Side-chain replacements in a minibinder against a cyclic AMP receptor protein

The target was a cyclic AMP receptor protein from Fundidesulfovibrio, possibly a single domain of it. Its site consisted of a long helix near the end of the chain, bearing both greasy and charged side chains, together with neighboring strands and loops. The binder was an 87-residue minibinder with four helices. All structures and changes in binding described here were computed, and none was checked by experiment.

Target sequence: MSGFEGISLFADLDPGEIEAVRPLFTRREVPAATRIIAEGETGSEMFVLVAGSVRVVKSMVLPGIAPEALAGKEPSKVLAHLTGDDAPFFGEMGLVSDAPRSATVETQEPCIFLVTDRERLFKLVRARPETGCKLLAALCGRLAHMVRTSNAEVVKLTTALAILLAGRS

Starting binder: MSKIDVVKEQIIEEFGLTPEEEARVEEQFEKIKNTDDPEEIKDPVNEIVIIVRDHFRHHGHHGHHDEDSIRRELARIFFFALHVLDI

Structure prediction before any mutation:
């Protein structure tokens, strides 16, 4: 896999900085059908998927909505399918927050991950403040984008719902 | 993971859309994603209704797949997506 340098969190790092960051990650092989992140649990690990595939699953139990409104369907939905081809990463909120995991991630086949955690990240930040600043700034940019995208999506989905309920006219 | 992507995947899966129909739905969701104007959302939404309606018409399904029924099912999917990632 030639994708380590291409991980978006490293976009502003020069080659020497990338080599300093590489030891933060540990290779982890995980069999199929394994929950590497469980919704509701706390965790401080971030994962990069380099081989295999995972699915992201979230509970859809809504307060105050009766089960018949769910039409008898399981109260969990698959949010995403991710493959190692793009070297996606997830769980990064655990690097900066103690908030519970917001979704479950399950392997669909044997996977290879690169894994780091909050302690290792901040050890690097203390040892190499300039590199650490670039990593934290990239993480903040990603999180800010996610917040802005989420707000815009609520407006769009609310509008779409109103259109569906209003009918053709 | 975006809420709009959740809606898209739920529609494809729950209605059993063909790959051609999936591509048409994806095109409409790209229009929704790429506009900042709420007025531009109406046409893509109505086109999604048409794609689903035509799917059932071409596959000979029982006659309870009229447009009003399809709109209600789609509304249910959109409603759940709004509440899945509640903040």

Each mutant was made from the best design so far, called the working design, and compared with it. Replacements always refer to the binder.

When Phe80Glu and Leu82Ile were introduced into the starting binder, predicted binding held steady. In the fourth helix, Glu80 still touched target Leu62 but lost the ring's contact with target Met60. Ile82 stayed against target Leu157 and traded Val154 for Thr158. Neither replacement was kept.

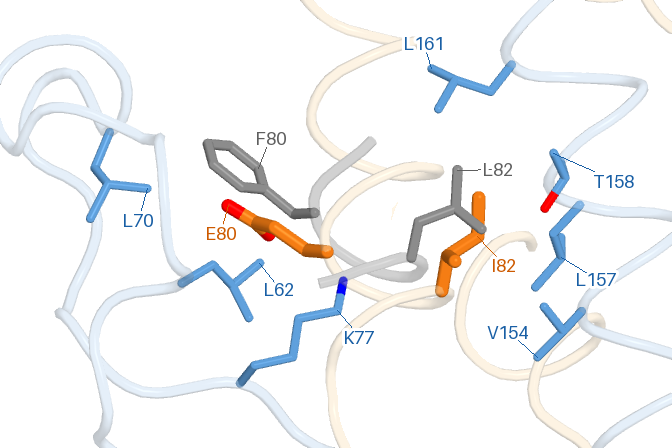
Leu82Ile and Phe80Glu near target Leu62, Val154, Leu157 and Thr158, with old side chains gray, new ones orange and target residues blue. In every panel, a dashed line is a polar contact in that particular model; the description keeps to bonds found in a majority of the models.

For Glu9Lys, Arg76Gln and Phe78Met together, the model expected binding to rise. Lys9, in the first helix, reached target Leu79, whereas the glutamate had lacked a steady partner. Position 76 only grazed the target in either form. Met78 lay against target Leu157, Ala160 and Leu164, as the phenylalanine had. This mutant became the working design.

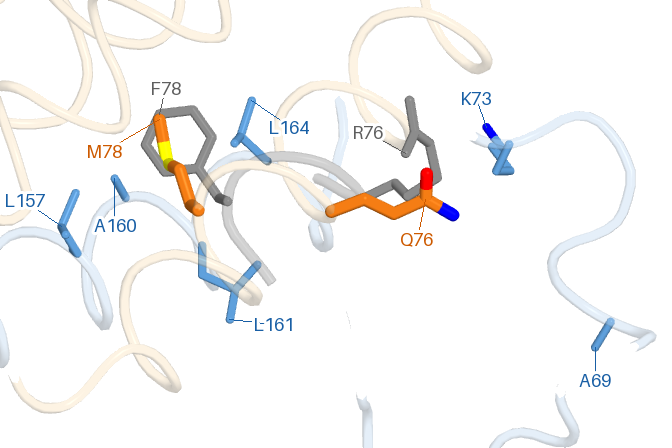
Phe78Met and Arg76Gln with target Ala69, Lys73, Leu157, Ala160 and Leu164.

The predicted effect of Arg71Ser was unfavorable. From the fourth helix, the arginine had hydrogen-bonded to the backbone of target Ile163 and rested against Leu164 and Gly167. Serine kept the Leu164 contact and bonded to target Arg168 instead, apparently a poor substitute for the longer side chain's reach. Arg71 stayed.

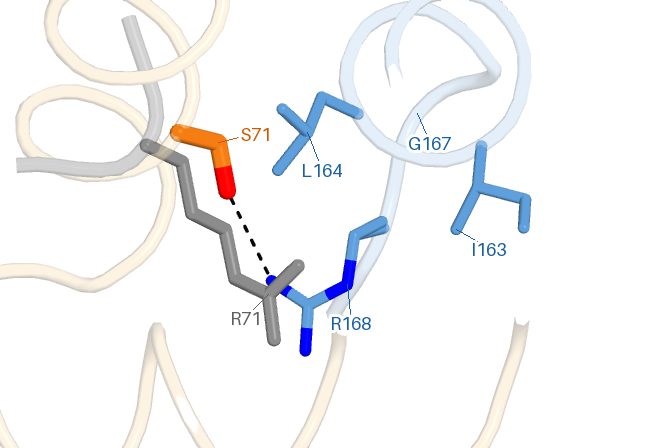
Arg71Ser with target Ile163, Leu164, Gly167 and Arg168.

Swapping in Val6Phe and Phe79Trp gave a weaker binder in the model. Phe6 added target Lys77 to the valine's contact with Leu79, while Trp79, like its predecessor, only brushed target Leu161. Nearby, binder Lys3 lost its packing against target Glu153 and Val154, so the extra bulk may have shifted the first helix. Both replacements were dropped.

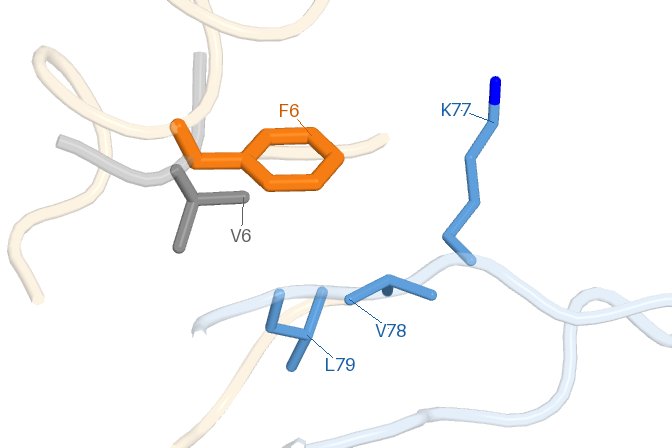
Val6Phe beside target Lys77, Val78 and Leu79.

The computed consequence of Gln10Glu with Ile32Leu was a loss of binding. Glu10 gained a salt bridge to target Lys77. Leu32, in the second helix, retained a backbone hydrogen bond to target Lys156 but no longer packed against it. The new charge pair did not ensure a better design, and the mutant was set aside.

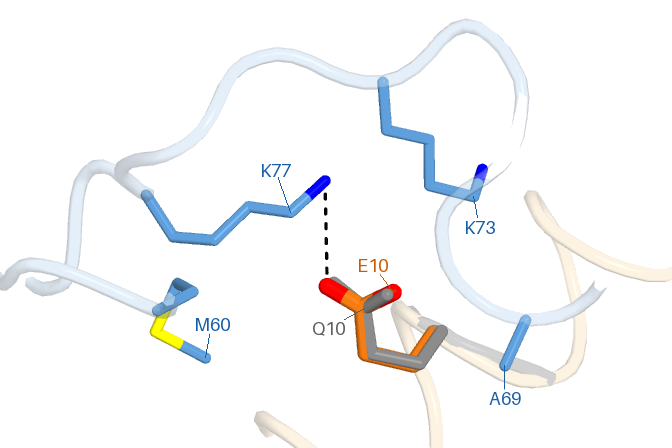
Gln10Glu near target Lys73 and Lys77, with the old binder laid onto the new pose.

When Ile32Met and Met78Arg were introduced, predicted binding declined sharply, and the binder could not be placed with confidence. Ile32 had leaned on target Lys156, and Met78 on the hydrophobic patch of target Leu157, Ala160 and Leu164. Burying a charge there would probably be costly, although the two replacements were not tested separately. Neither was retained.

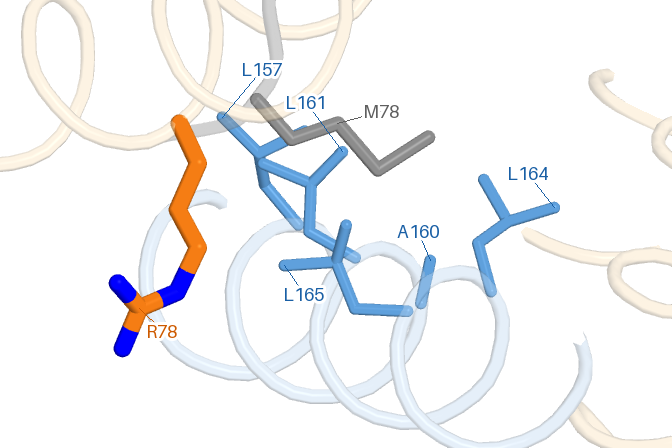
Met78Arg with target Leu157, Ala160, Leu161 and Leu164.

For Glu14Asp, the model expected binding to hold. Both acids formed a salt bridge from the first helix to target Lys77, whose flexible side chain could presumably accommodate either length. The working design kept Glu14.

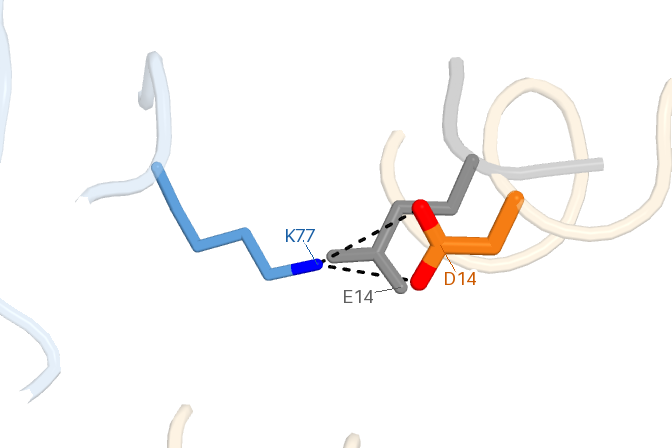
Glu14Asp opposite target Lys77.

Ile4His with Ile32Glu had a strongly unfavorable predicted effect and yielded no reliable model of the complex. Ile4 had packed against target Glu153 and Leu157, and Ile32 against target Lys156. Making both positions polar may have removed needed hydrophobic packing. Both isoleucines stayed.

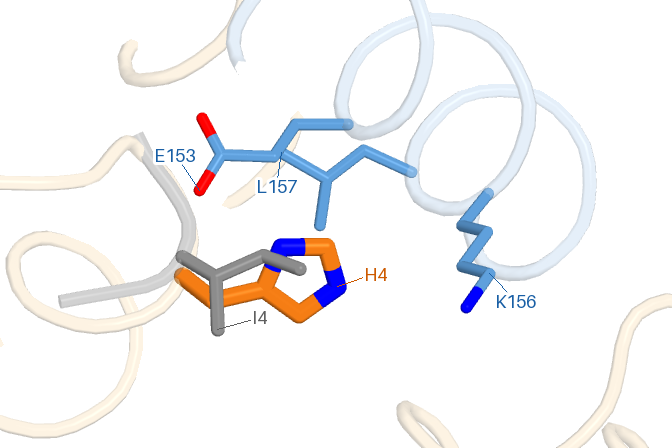
Ile4His with target Glu153, Lys156 and Leu157.

Swapping in Ile4Val alone left a binder predicted to be weaker. Valine preserved the backbone hydrogen bond and packing with target Glu153 but no longer reached Leu157, which binder Met78 also ceased to touch. One extra carbon seemed to help hold this hydrophobic cluster together, and Ile4 was retained.

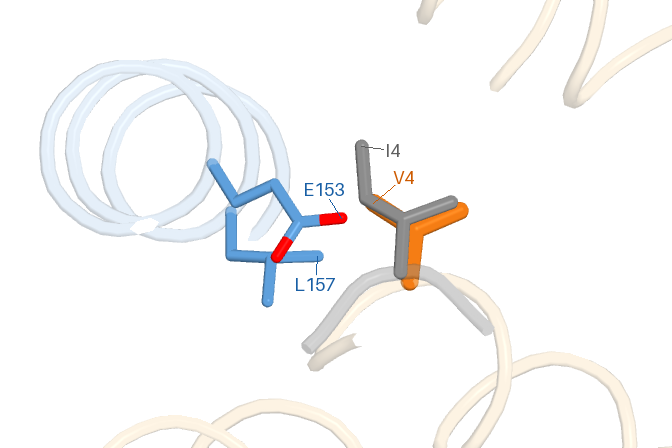
Ile4Val beside target Glu153 and Leu157.

Val6Ser with Val45Pro brought a large computed loss, with no trustworthy placement of the binder. Val6 had touched target Leu79, while Val45, in the third helix, had covered target Ala160, Ile163 and Leu164. Serine offers little greasy surface and proline disrupts helices, so either could have been responsible. The mutant was discarded.

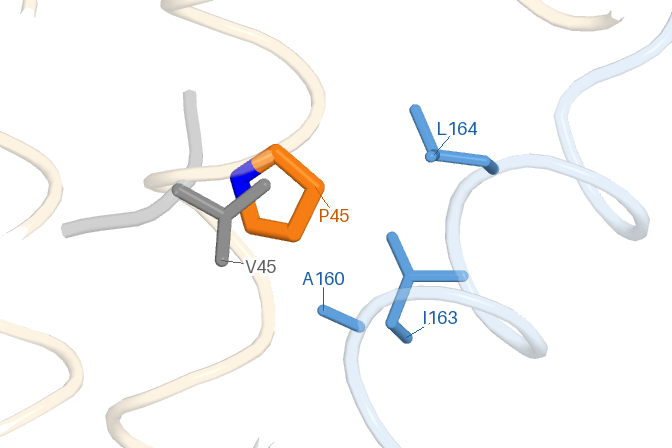
Val45Pro with target Ala160, Ile163 and Leu164.

When Met78Phe restored the original residue, predicted binding declined. Both side chains touched target Leu157, Ala160 and Leu164, so the contacts did not explain the difference. Flexible methionine may have fitted this patch better than a rigid ring. The reversal suggested that Met78 had contributed to the earlier gain, and it stayed.

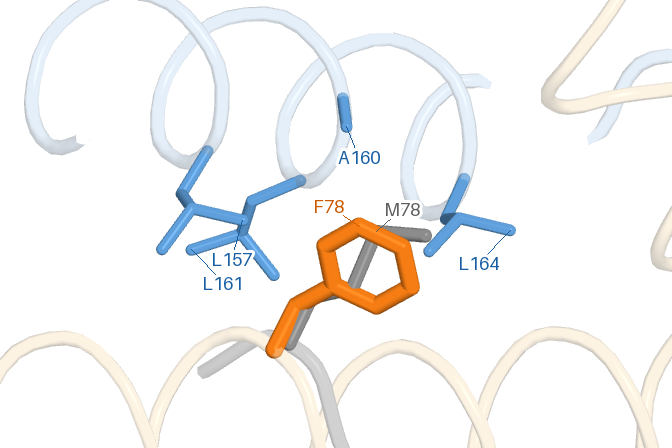
Met78Phe against target Leu157, Ala160 and Leu164.

For Ser2Gln with Pro38Gly, the model expected binding to fall steeply and found no convincing arrangement of the complex. Ser2, just before the first helix, had hydrogen-bonded to target Glu153. Pro38, in the third helix, had scarcely touched target Thr159. Glutamine might have been too long for that bond, or glycine might have loosened the fold. Neither was kept.

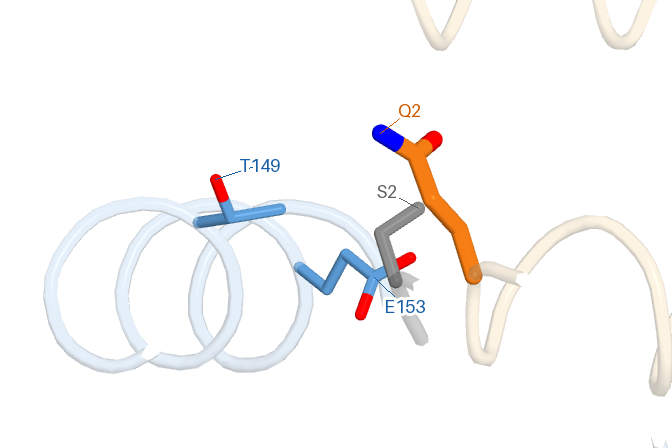
Ser2Gln near target Thr149 and Glu153.

The predicted effect of Lys33Asp with Asp86Gln was favorable. Position 33, in the second helix, kept its backbone hydrogen bond to target Lys156, and an acid may have suited that positive neighbor better. In the binder's tail, Gln86 preserved a backbone bond to target Ser102 and added packing against Met146. The pair entered the working design, their separate contributions unknown.

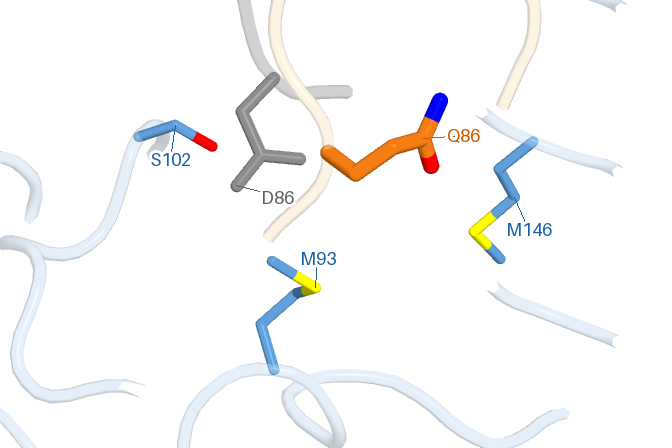
Asp86Gln with target Met93, Ser102 and Met146.

Swapping in Leu74Phe and Ala75Arg made the modelled binder much weaker. Phe74 met target Leu164, as leucine had. Arg75 added target Leu161 to the alanine's contacts with Leu164 and Leu165, but brought its positive charge close to target Arg168. Repulsion or crowding along the fourth helix could have outweighed the added contacts. Both were rejected.

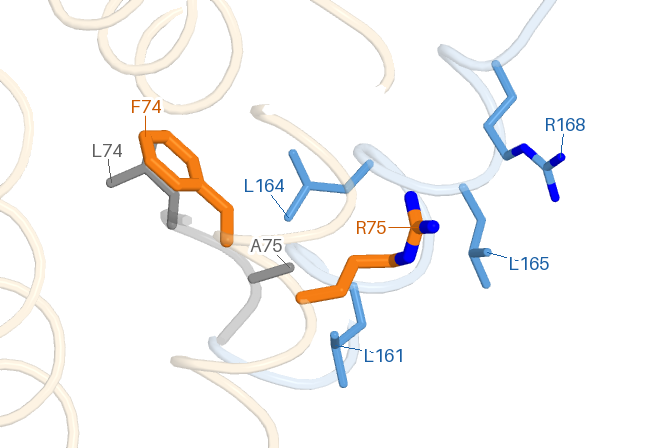
Ala75Arg and Leu74Phe with target Leu161, Leu164, Leu165 and Arg168.

The computed consequence of Leu85Gln was a gain in binding. This tail position kept its backbone hydrogen bond to target Ser102, while binder Ile87 moved from target Phe90 and Ser102 to Ile37, Val56 and Gly91. The benefit may therefore have come indirectly, through a reseated tail. Gln85 was carried forward.

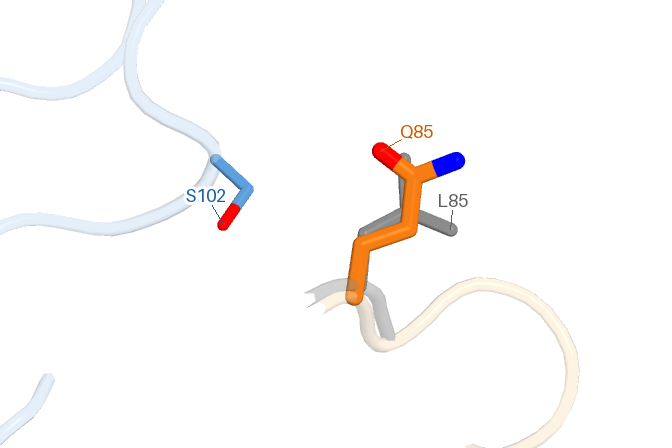
Leu85Gln beside target Ser102.

When Gln10Leu and Asp68Arg were introduced, predicted binding improved. Leu10 still packed against target Lys77 but gave up a hydrogen bond to the backbone of target Val78. Position 68, in the fourth helix, had no steady partner before or after. The contacts left the gain unexplained, though leucine may have suited the lysine's hydrocarbon stem. Both replacements were kept.

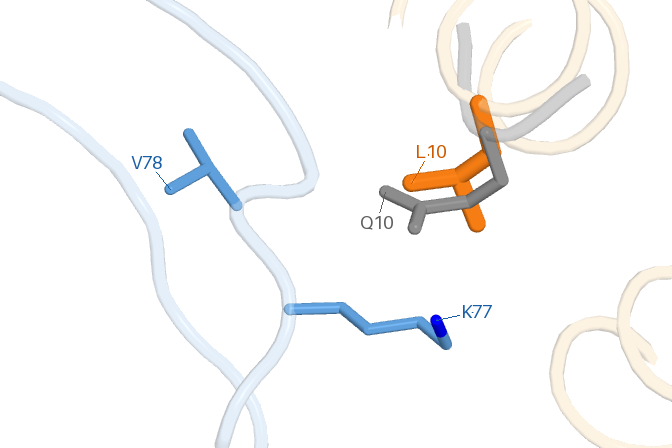
Gln10Leu with target Lys77 and Val78.

This last mutant was the best overall, with a confidently modelled interface and far better predicted binding than the starting binder. It carried Glu9Lys, Gln10Leu, Lys33Asp, Asp68Arg, Arg76Gln, Phe78Met, Leu85Gln and Asp86Gln.

Final binder: MSKIDVVKKLIIEEFGLTPEEEARVEEQFEKIDNTDDPEEIKDPVNEIVIIVRDHFRHHGHHGHHDERSIRRELAQIMFFALHVQQI

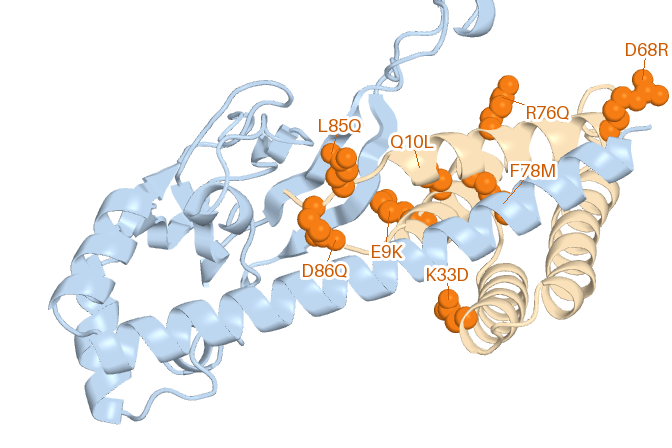
The whole final complex, with the target pale blue, the binder pale orange and side chains that differ from the start as orange spheres.

The predictions favored hydrophobic coverage of target Leu157, Ala160, Ile163 and Leu164, supplied by binder Ile4, Ile41, Val45, Leu74, Ala75 and Met78. Isoleucine was preferred to valine at position 4, and methionine to phenylalanine at 78. Around this core, the best design used binder Ser2 to bond to target Glu153, Ile32 to pack against target Lys156, and the long Arg71 to reach the backbone of target Ile163. Either acid served at binder position 14, opposite target Lys77. In the tail, glutamine was favored at 85, with Gln86 against target Met146 and Ile87 against target Ile37 and Val56.

The predictions argued against shortening binder Ile4 or Arg71. More tentatively, because these replacements came in pairs, they discouraged polar residues at binder positions 4, 6 and 32, larger rings at 6, 74 and 79, a charge at 78, proline in place of Val45, disturbing Ser2 or Pro38, and a positive charge at 75 beside target Arg168.